Target, a DUF1659 domain-containing protein from Acetobacterium: MPVTTDFLSNKVQVRSNYGMVDGKETIKSKTYSNLKASASDDDIYAVAVALGDLQEPTMEEVIKIESTLLIPGV

Starting minibinder: SEEEEEEEESGSFQAQIDEIIEQLEEIVDKIPPGEEKKKLEEIIPGLKLLKNVMFDAPPEEREDILRIIEDYLKKFQ

In silico complex, binder last:
């Protein structure tokens, strides 16, 4: 039975490098939720970069997390 | 009415972002030519996209975003 799909959520996760903390490389993630389904990858990336450039830790990765509901067909 | 104005909260976040961006733009206009001015001129367009990318942010995420920008603004006081 073919399924149909429905949008659930878009989130962006920013992974930043805080450098050596107590001799350990420390990488922390921040996740921002409630992104629009229509938000482009370019715009999401631009927002993440702008926020990262205002902060001390080095942004290393920007991850888009898109969730989709799978709905059983007839 | 529980005074949980979810719609108003979304508008409030948008208004808070607009206000802070206006403050940044005013500061950029007063900064002498140099690396900091160039950096801010490149950052502000990205911050303006927040309204295009997000519906609203949960309270914790909203506070984090505002704090990032406000902490940066303190450098110019």
């Amino acid at each position: 039975m073919p399924v149909t799909t429905d949008f659930l959520s878009n989130k962006v996760q920013v992974r930043s490098n805080y450098g050596m903390v107590d001799g350990k490389e420390t990488i922390k993630s921040k996740t921002y939720s409630n992104l629009k389904a229509s938000a482009s990858d370019d715009d999401i990336y631009a927002v993440a970069v702008a926020l990262g450039d205002l902060q001390e830790p080095t942004m290393e990765e920007v991850i888009k997390i898109e969730s989709t509901l799978l709905i059983p067909g007839v | 009415s529980e005074e949980e104005e979810e719609e108003e909260e979304s508008g409030s976040f948008q208004a808070q972002i607009d206000e802070i961006i206006e403050q940044l733009e005013e500061i950029v206009d007063k900064i002498p030519p140099g690396e900091e001015k160039k950096k801010l001129e490149e950052i502000i367009p990205g911050l303006k996209l927040l309204k295009n990318v997000m519906f609203d942010a949960p309270p914790e995420e909203r506070e984090d975003i505002l704090r990032i920008i406000e902490d940066y603004l303190k450098k110019f006081q």

Every structure described here, and every gain or loss in binding, is a computational estimate rather than a measurement.

## Step 1

Predicted engagement of the target by the L47F/E61K variant wanes relative to the starting design, which remains the running best. In helix 2, F47 keeps leucine's contacts with target A50 and L54 but misses L51. In helix 3, K61 gives up glutamate's hydrogen bonds to target S33 and its packing against Y32. Either loss could contribute.

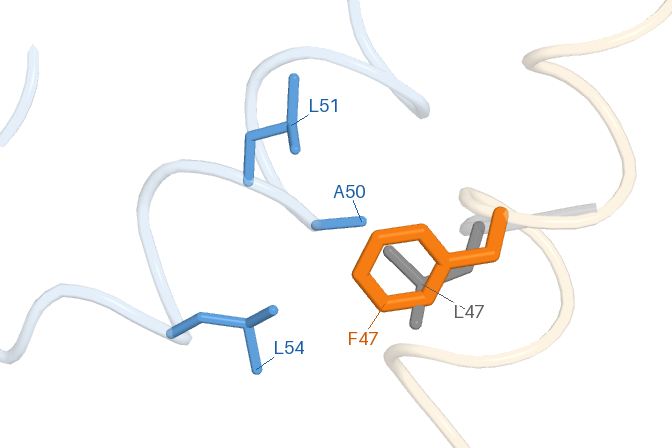
L47F beside target A50, L51 and L54, with the old side chain gray, the new one orange and target residues blue. The close-ups each come from a single predicted structure, whose polar contacts are dashed; some don't hold up in repeat predictions, and the text doesn't count them.

## Step 2

The complex formed by the target and the binder bearing I43Y/K75G is likely much looser than with the running best. No reliable bound arrangement emerges. Binder I43 had rested against target A50, D53 and L54, where tyrosine may be too bulky. K75 had no lasting target contact, but glycine could destabilize helix 3.

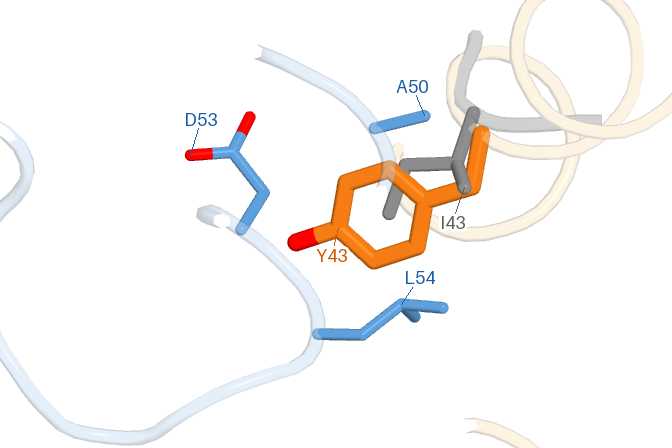
I43Y with target A50, D53 and L54.

## Step 3

The L49F/K51N/D64Y variant is predicted to bind less tightly than the running best. F49 adds target A46 to its contact with D43, while N51 loses a backbone hydrogen bond to target K36. Y64 lies against target K30 and Y32 and hydrogen-bonds to Q55, but forfeits aspartate's salt bridge with K30. The added aromatic packing apparently does not compensate.

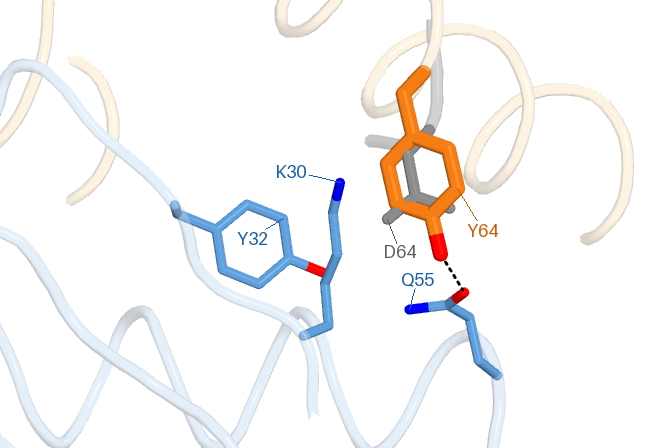
D64Y with target K30, Y32 and Q55.

## Step 4

If the binder is given L49K/I68T/Y72H, it will likely bind the target worse. K49 gains a salt bridge with target D43, T68 still touches target L54 and Q55, and H72 adds a hydrogen bond to the L54 backbone. However, binder F55 loses its backbone pairing with target N34, and the more polar side chains may cover target L54 less well.

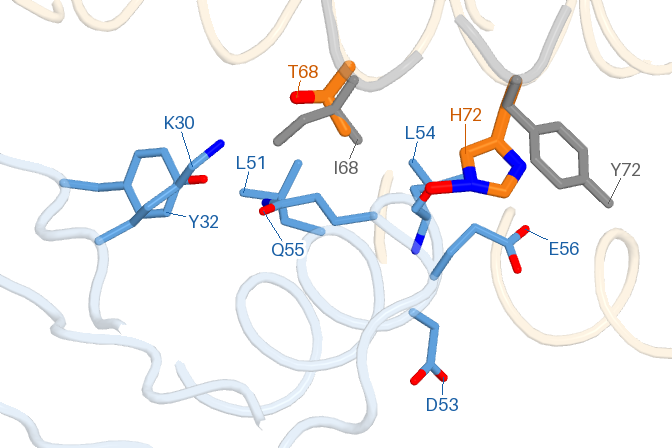
I68T and Y72H near target L51, L54 and Q55.

## Step 5

L47W/V53T/I68A probably makes a far worse binder. The complex cannot be modelled with confidence. Binder V53 had nestled among target L35, A39, D43, I44 and V47, a mostly nonpolar pocket that may suit threonine's hydroxyl poorly. The other swaps enlarge one side chain facing target L54 and shrink another, so the cause is unresolved.

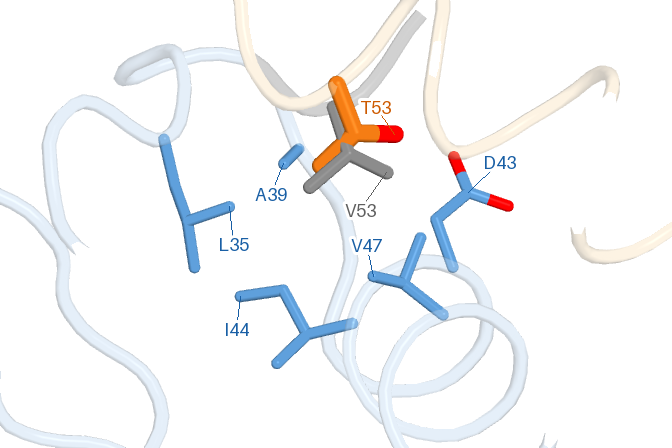
V53T with target L35, A39, D43, I44 and V47.

## Step 6

Engagement of the target is expected to weaken with L47S/Y72F. Binder L47 had covered target A50, L51 and L54, whereas the small, polar serine only grazes A50. F72 still packs against target L54, which suggests that the thinner nonpolar cover at position 47 matters more.

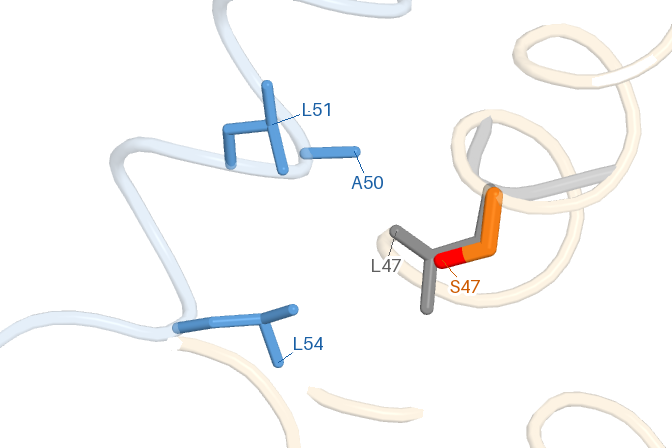
L47S with target A50, L51 and L54.

## Step 7

With V53I/E61Q/I68L, the complex is likely much tighter, and this variant becomes the running best. I53 retains valine's pocket contacts and its backbone hydrogen bond with target K36, while its extra carbon may fill the space more fully. Q61 preserves the hydrogen bonds to target S33 without a charge. L68 reaches target L51 as well as L54 and Q55, and binder L50 now touches that L51 too. No swap can be credited alone.

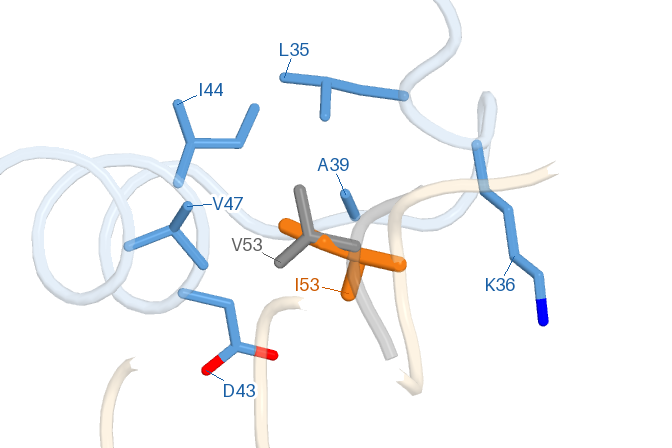
V53I with target L35, K36, A39, D43, I44 and V47.

## Step 8

The modelled complex between the target and the L50I/Q61R variant is far weaker than with the running best. I50 keeps target V47 but loses L51. R61 makes no lasting contact, abandoning glutamine's hold on target Y32 and S33. Like lysine in step 1, arginine seems a poor fit for this hydrogen-bonding site.

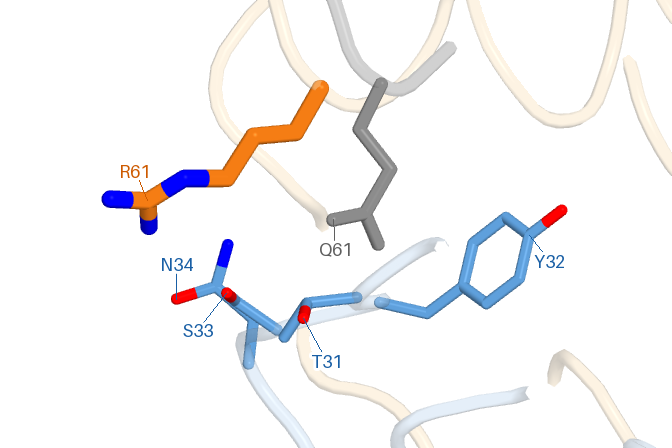
Q61R with target T31, Y32, S33 and N34.

## Step 9

Given I53Y/D56L/D64W, the binder will likely bind much worse. Y53 hydrogen-bonds to target D43 but no longer packs against L35, I44 or V47, suggesting that the ring does not fit the pocket. In the binder's loop, L56 keeps its backbone hydrogen bond to target N34, but neighboring F55 loses hold of that residue. W64 adds contact with target Y32 while giving up the K30 salt bridge.

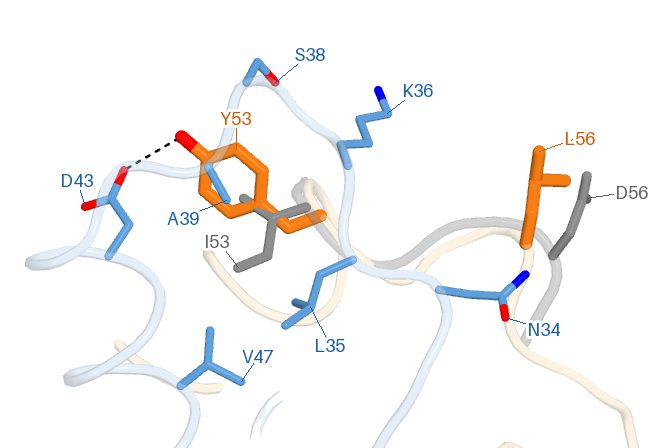
I53Y and D56L near target N34, L35, D43 and V47.

## Step 10

The L50W/A57K/D64E variant is probably a far worse binder. W50 touches target V47 but not L51, and K57 loses alanine's faint contact with target N34. E64 preserves the salt bridge to target K30 but not the packing. Hydrogen bonds from binder F55, D56 and Q61 to target N34 and S33 also disappear, possibly because the larger side chains shift the binder.

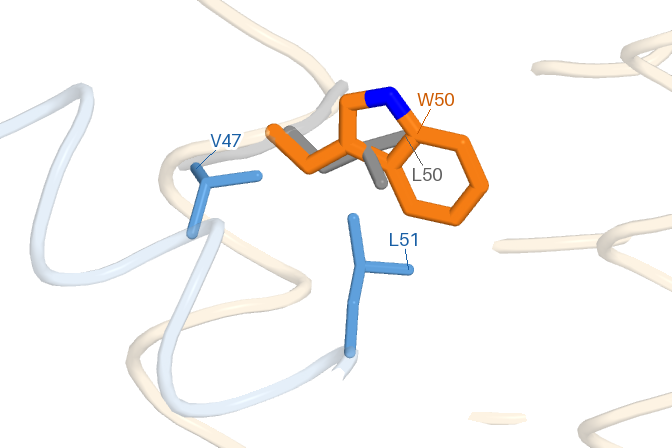
L50W with target V47 and L51.

## Step 11

Computed engagement of the target falls sharply with I53V/L68G/I69L. V53 contacts the same pocket residues as isoleucine, and L69 still rests on target L54. G68 has no side chain to cover target L51, L54 and Q55, and glycine also tends to loosen helices. It is the most plausible cause, although it is not tested alone.

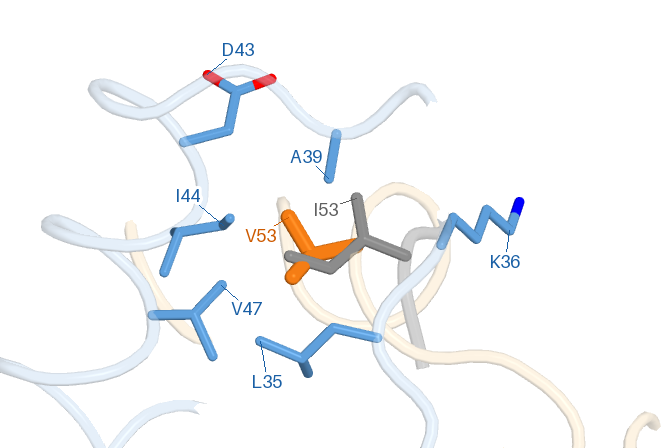
I53V with target L35, K36, A39, D43, I44 and V47.

## Step 12

The complex with the binder bearing L50P/D64N/I69L is likely far looser than with the running best. P50 retains target V47 and loses L51, and proline, lacking a backbone NH, may distort helix 2. Neutral N64 cannot form the salt bridge and only brushes target K30 and Y32. L69 keeps its contact with target L54.

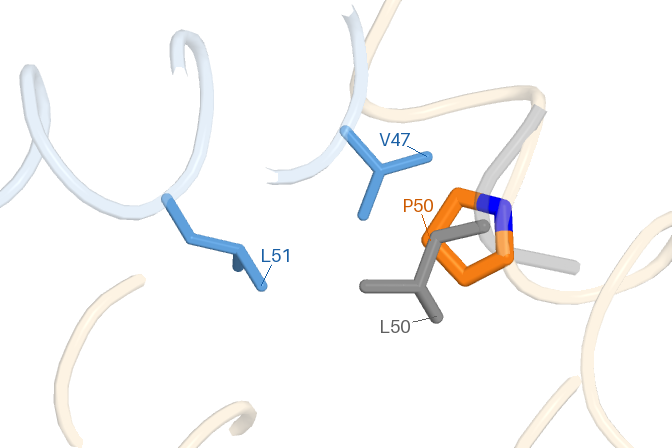
L50P with target V47 and L51.

## Step 13

The E42D/N52L/L68Y variant is predicted to bind much less tightly than the running best. D42 withdraws from the like-charged target D53, and L52 preserves a backbone hydrogen bond to target K36. Y68, however, leaves target L51, L54 and Q55 to hydrogen-bond with K30. That polar contact appears a poor trade for leucine's packing.

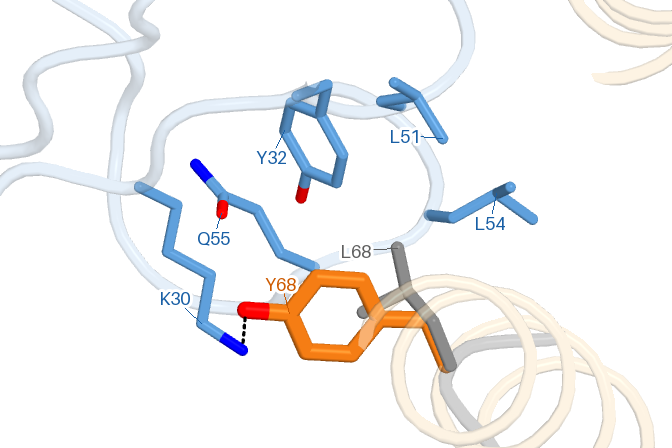
L68Y with target K30, Y32, L51, L54 and Q55.

## Step 14

If the binder receives K39V/G46V, it will likely bind far worse. V39 loses lysine's marginal contact with target D53. Binder G46 had skimmed target A46, V47 and A50; valine now presses on A50, while binder I43 comes away from target D53 and L54. The added side chain may wedge the surfaces apart.

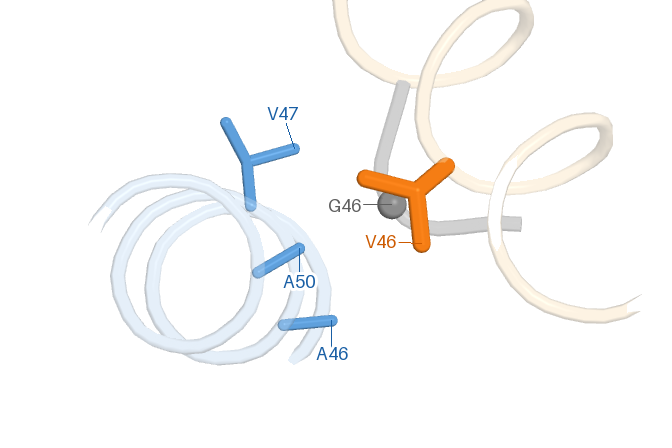
G46V with target A46, V47 and A50.

## Step 15

K39Y/E42H/Y72N probably yields a worse binder. Y39 and H42 both gain hydrogen bonds to target D53, and N72 gains one to the backbone of target L54. Meanwhile, binder L68 loses target L51 and binder I69 loses L54. As in step 4, a smaller polar residue at position 72 may shield target L54 less well than tyrosine.

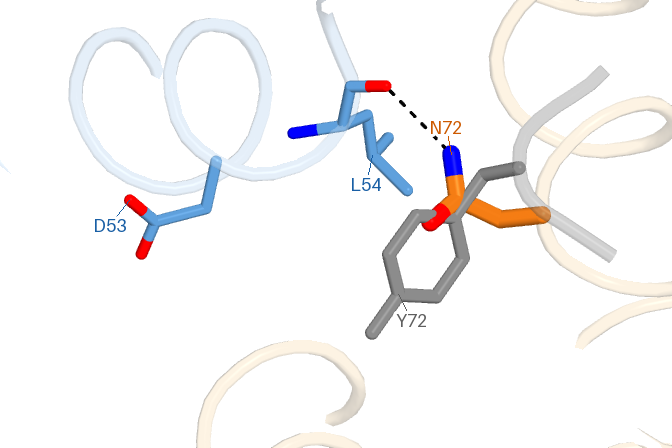
Y72N with target D53 and L54.

## Step 16

Predicted engagement by the I43Q/I53T/F55L variant drops steeply. Q43 only grazes target D53 and L54, where isoleucine had packed. T53 keeps its backbone bond to target K36 but packs against V47 alone, and L55 loses phenylalanine's packing on target N34 and L35. Every swap removes nonpolar surface, which plausibly accounts for the decline.

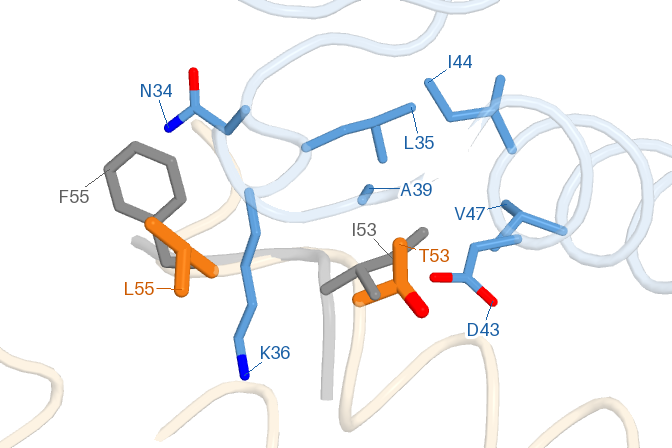
I53T and F55L near target N34, L35, K36 and V47.

## Step 17

The complex formed with the Q61S/I65M variant is likely much looser than with the running best. M65 keeps target Y32 and adds L51, but S61 makes only faint contact with target T31, Y32 and S33. Serine can form hydrogen bonds, yet seems too short to reproduce glutamine's bonds to S33.

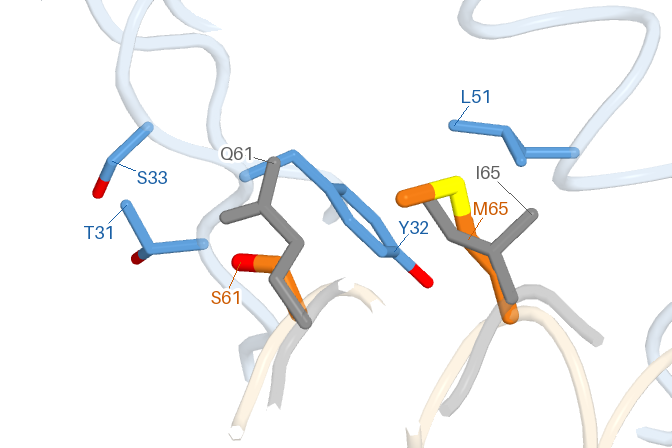
Q61S and I65M with target T31, Y32, S33 and L51.

## Step 18

The E42R/P45H variant is predicted to bind more tightly than the running best, and replaces it. R42 turns a like-charge encounter with target D53 into a salt bridge and also packs against target V49. H45 merely brushes target A46, but removing proline may steady helix 2. Their contributions cannot be separated. The gain comes even though binder L50 and L68 lose target L51, now touched by binder I65, and L68 also loses L54.

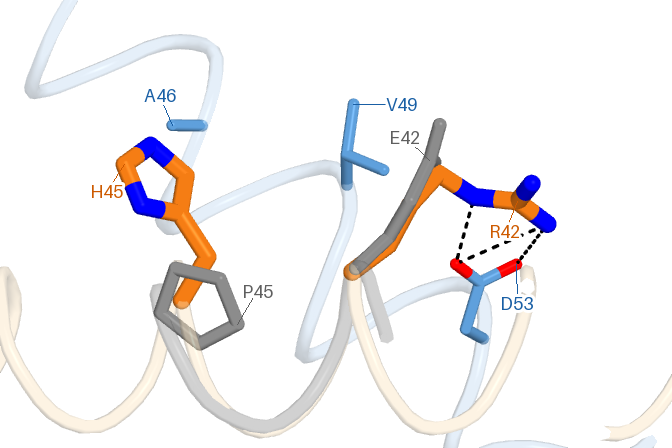
E42R and P45H with target A46, V49 and D53.

## Step 19

With K39P/L47V/L50K, the binder will likely bind the target far worse. No dependable docking arrangement is found. Proline replaces a lysine that hydrogen-bonded to the backbone of target D53, and K50 puts a charge where leucine met the nonpolar target V47. Either could be disruptive, whereas binder L47 had only glancing contact with target A50.

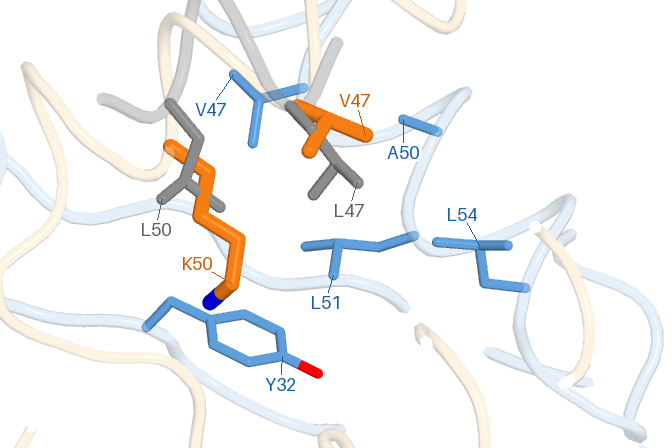
L50K and L47V near target V47, A50, L51 and L54.

## Final design and target preferences

The best design overall comes from step 18 and carries E42R/P45H/V53I/E61Q/I68L. It is predicted to bind far better than the start, with a confidently modelled interface.

Final sequence: SEEEEEEEESGSFQAQIDEIIEQLEEIVDKIPPGEEKKKLERIIHGLKLLKNIMFDAPPEQREDILRLIEDYLKKFQ

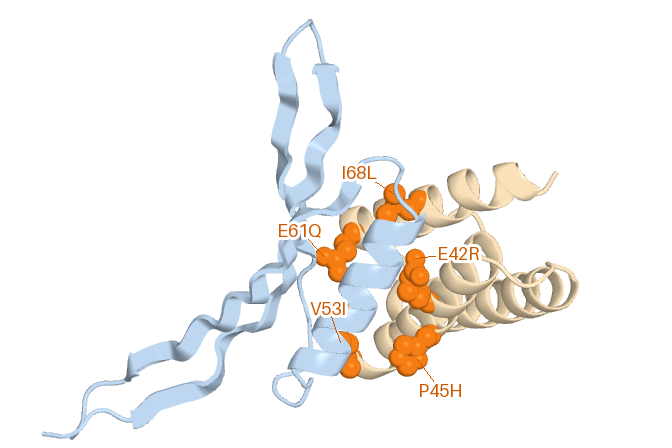
The final complex, with the target pale blue, the binder pale orange and side chains that differ from the start as orange spheres.

Most swaps are tested in combination, so preferences at single positions are inferences. The predictions favor a nonpolar core against the target's helical face: binder I53 in the pocket formed by target L35, A39, I44 and V47, binder L50 on target V47, and binder I43, I69 and Y72 around target L54. They also favor leucine at binder position 68 and little bulk at 46.

Around this core, the predictions favor backbone hydrogen bonds from binder residues 52, 53, 55 and 56 to target N34 and K36, with F55 packed alongside. Binder position 61 appears to want glutamine's reach to target S33. Complementary charges flank the interface, with binder R42 facing target D53 and binder D64 facing target K30.

The predictions disfavor threonine or tyrosine at binder position 53, basic or short side chains at 61, replacement of L50 or D64, and new prolines or glycines within the helices. Extra hydrogen bonds do not appear to repay lost nonpolar packing.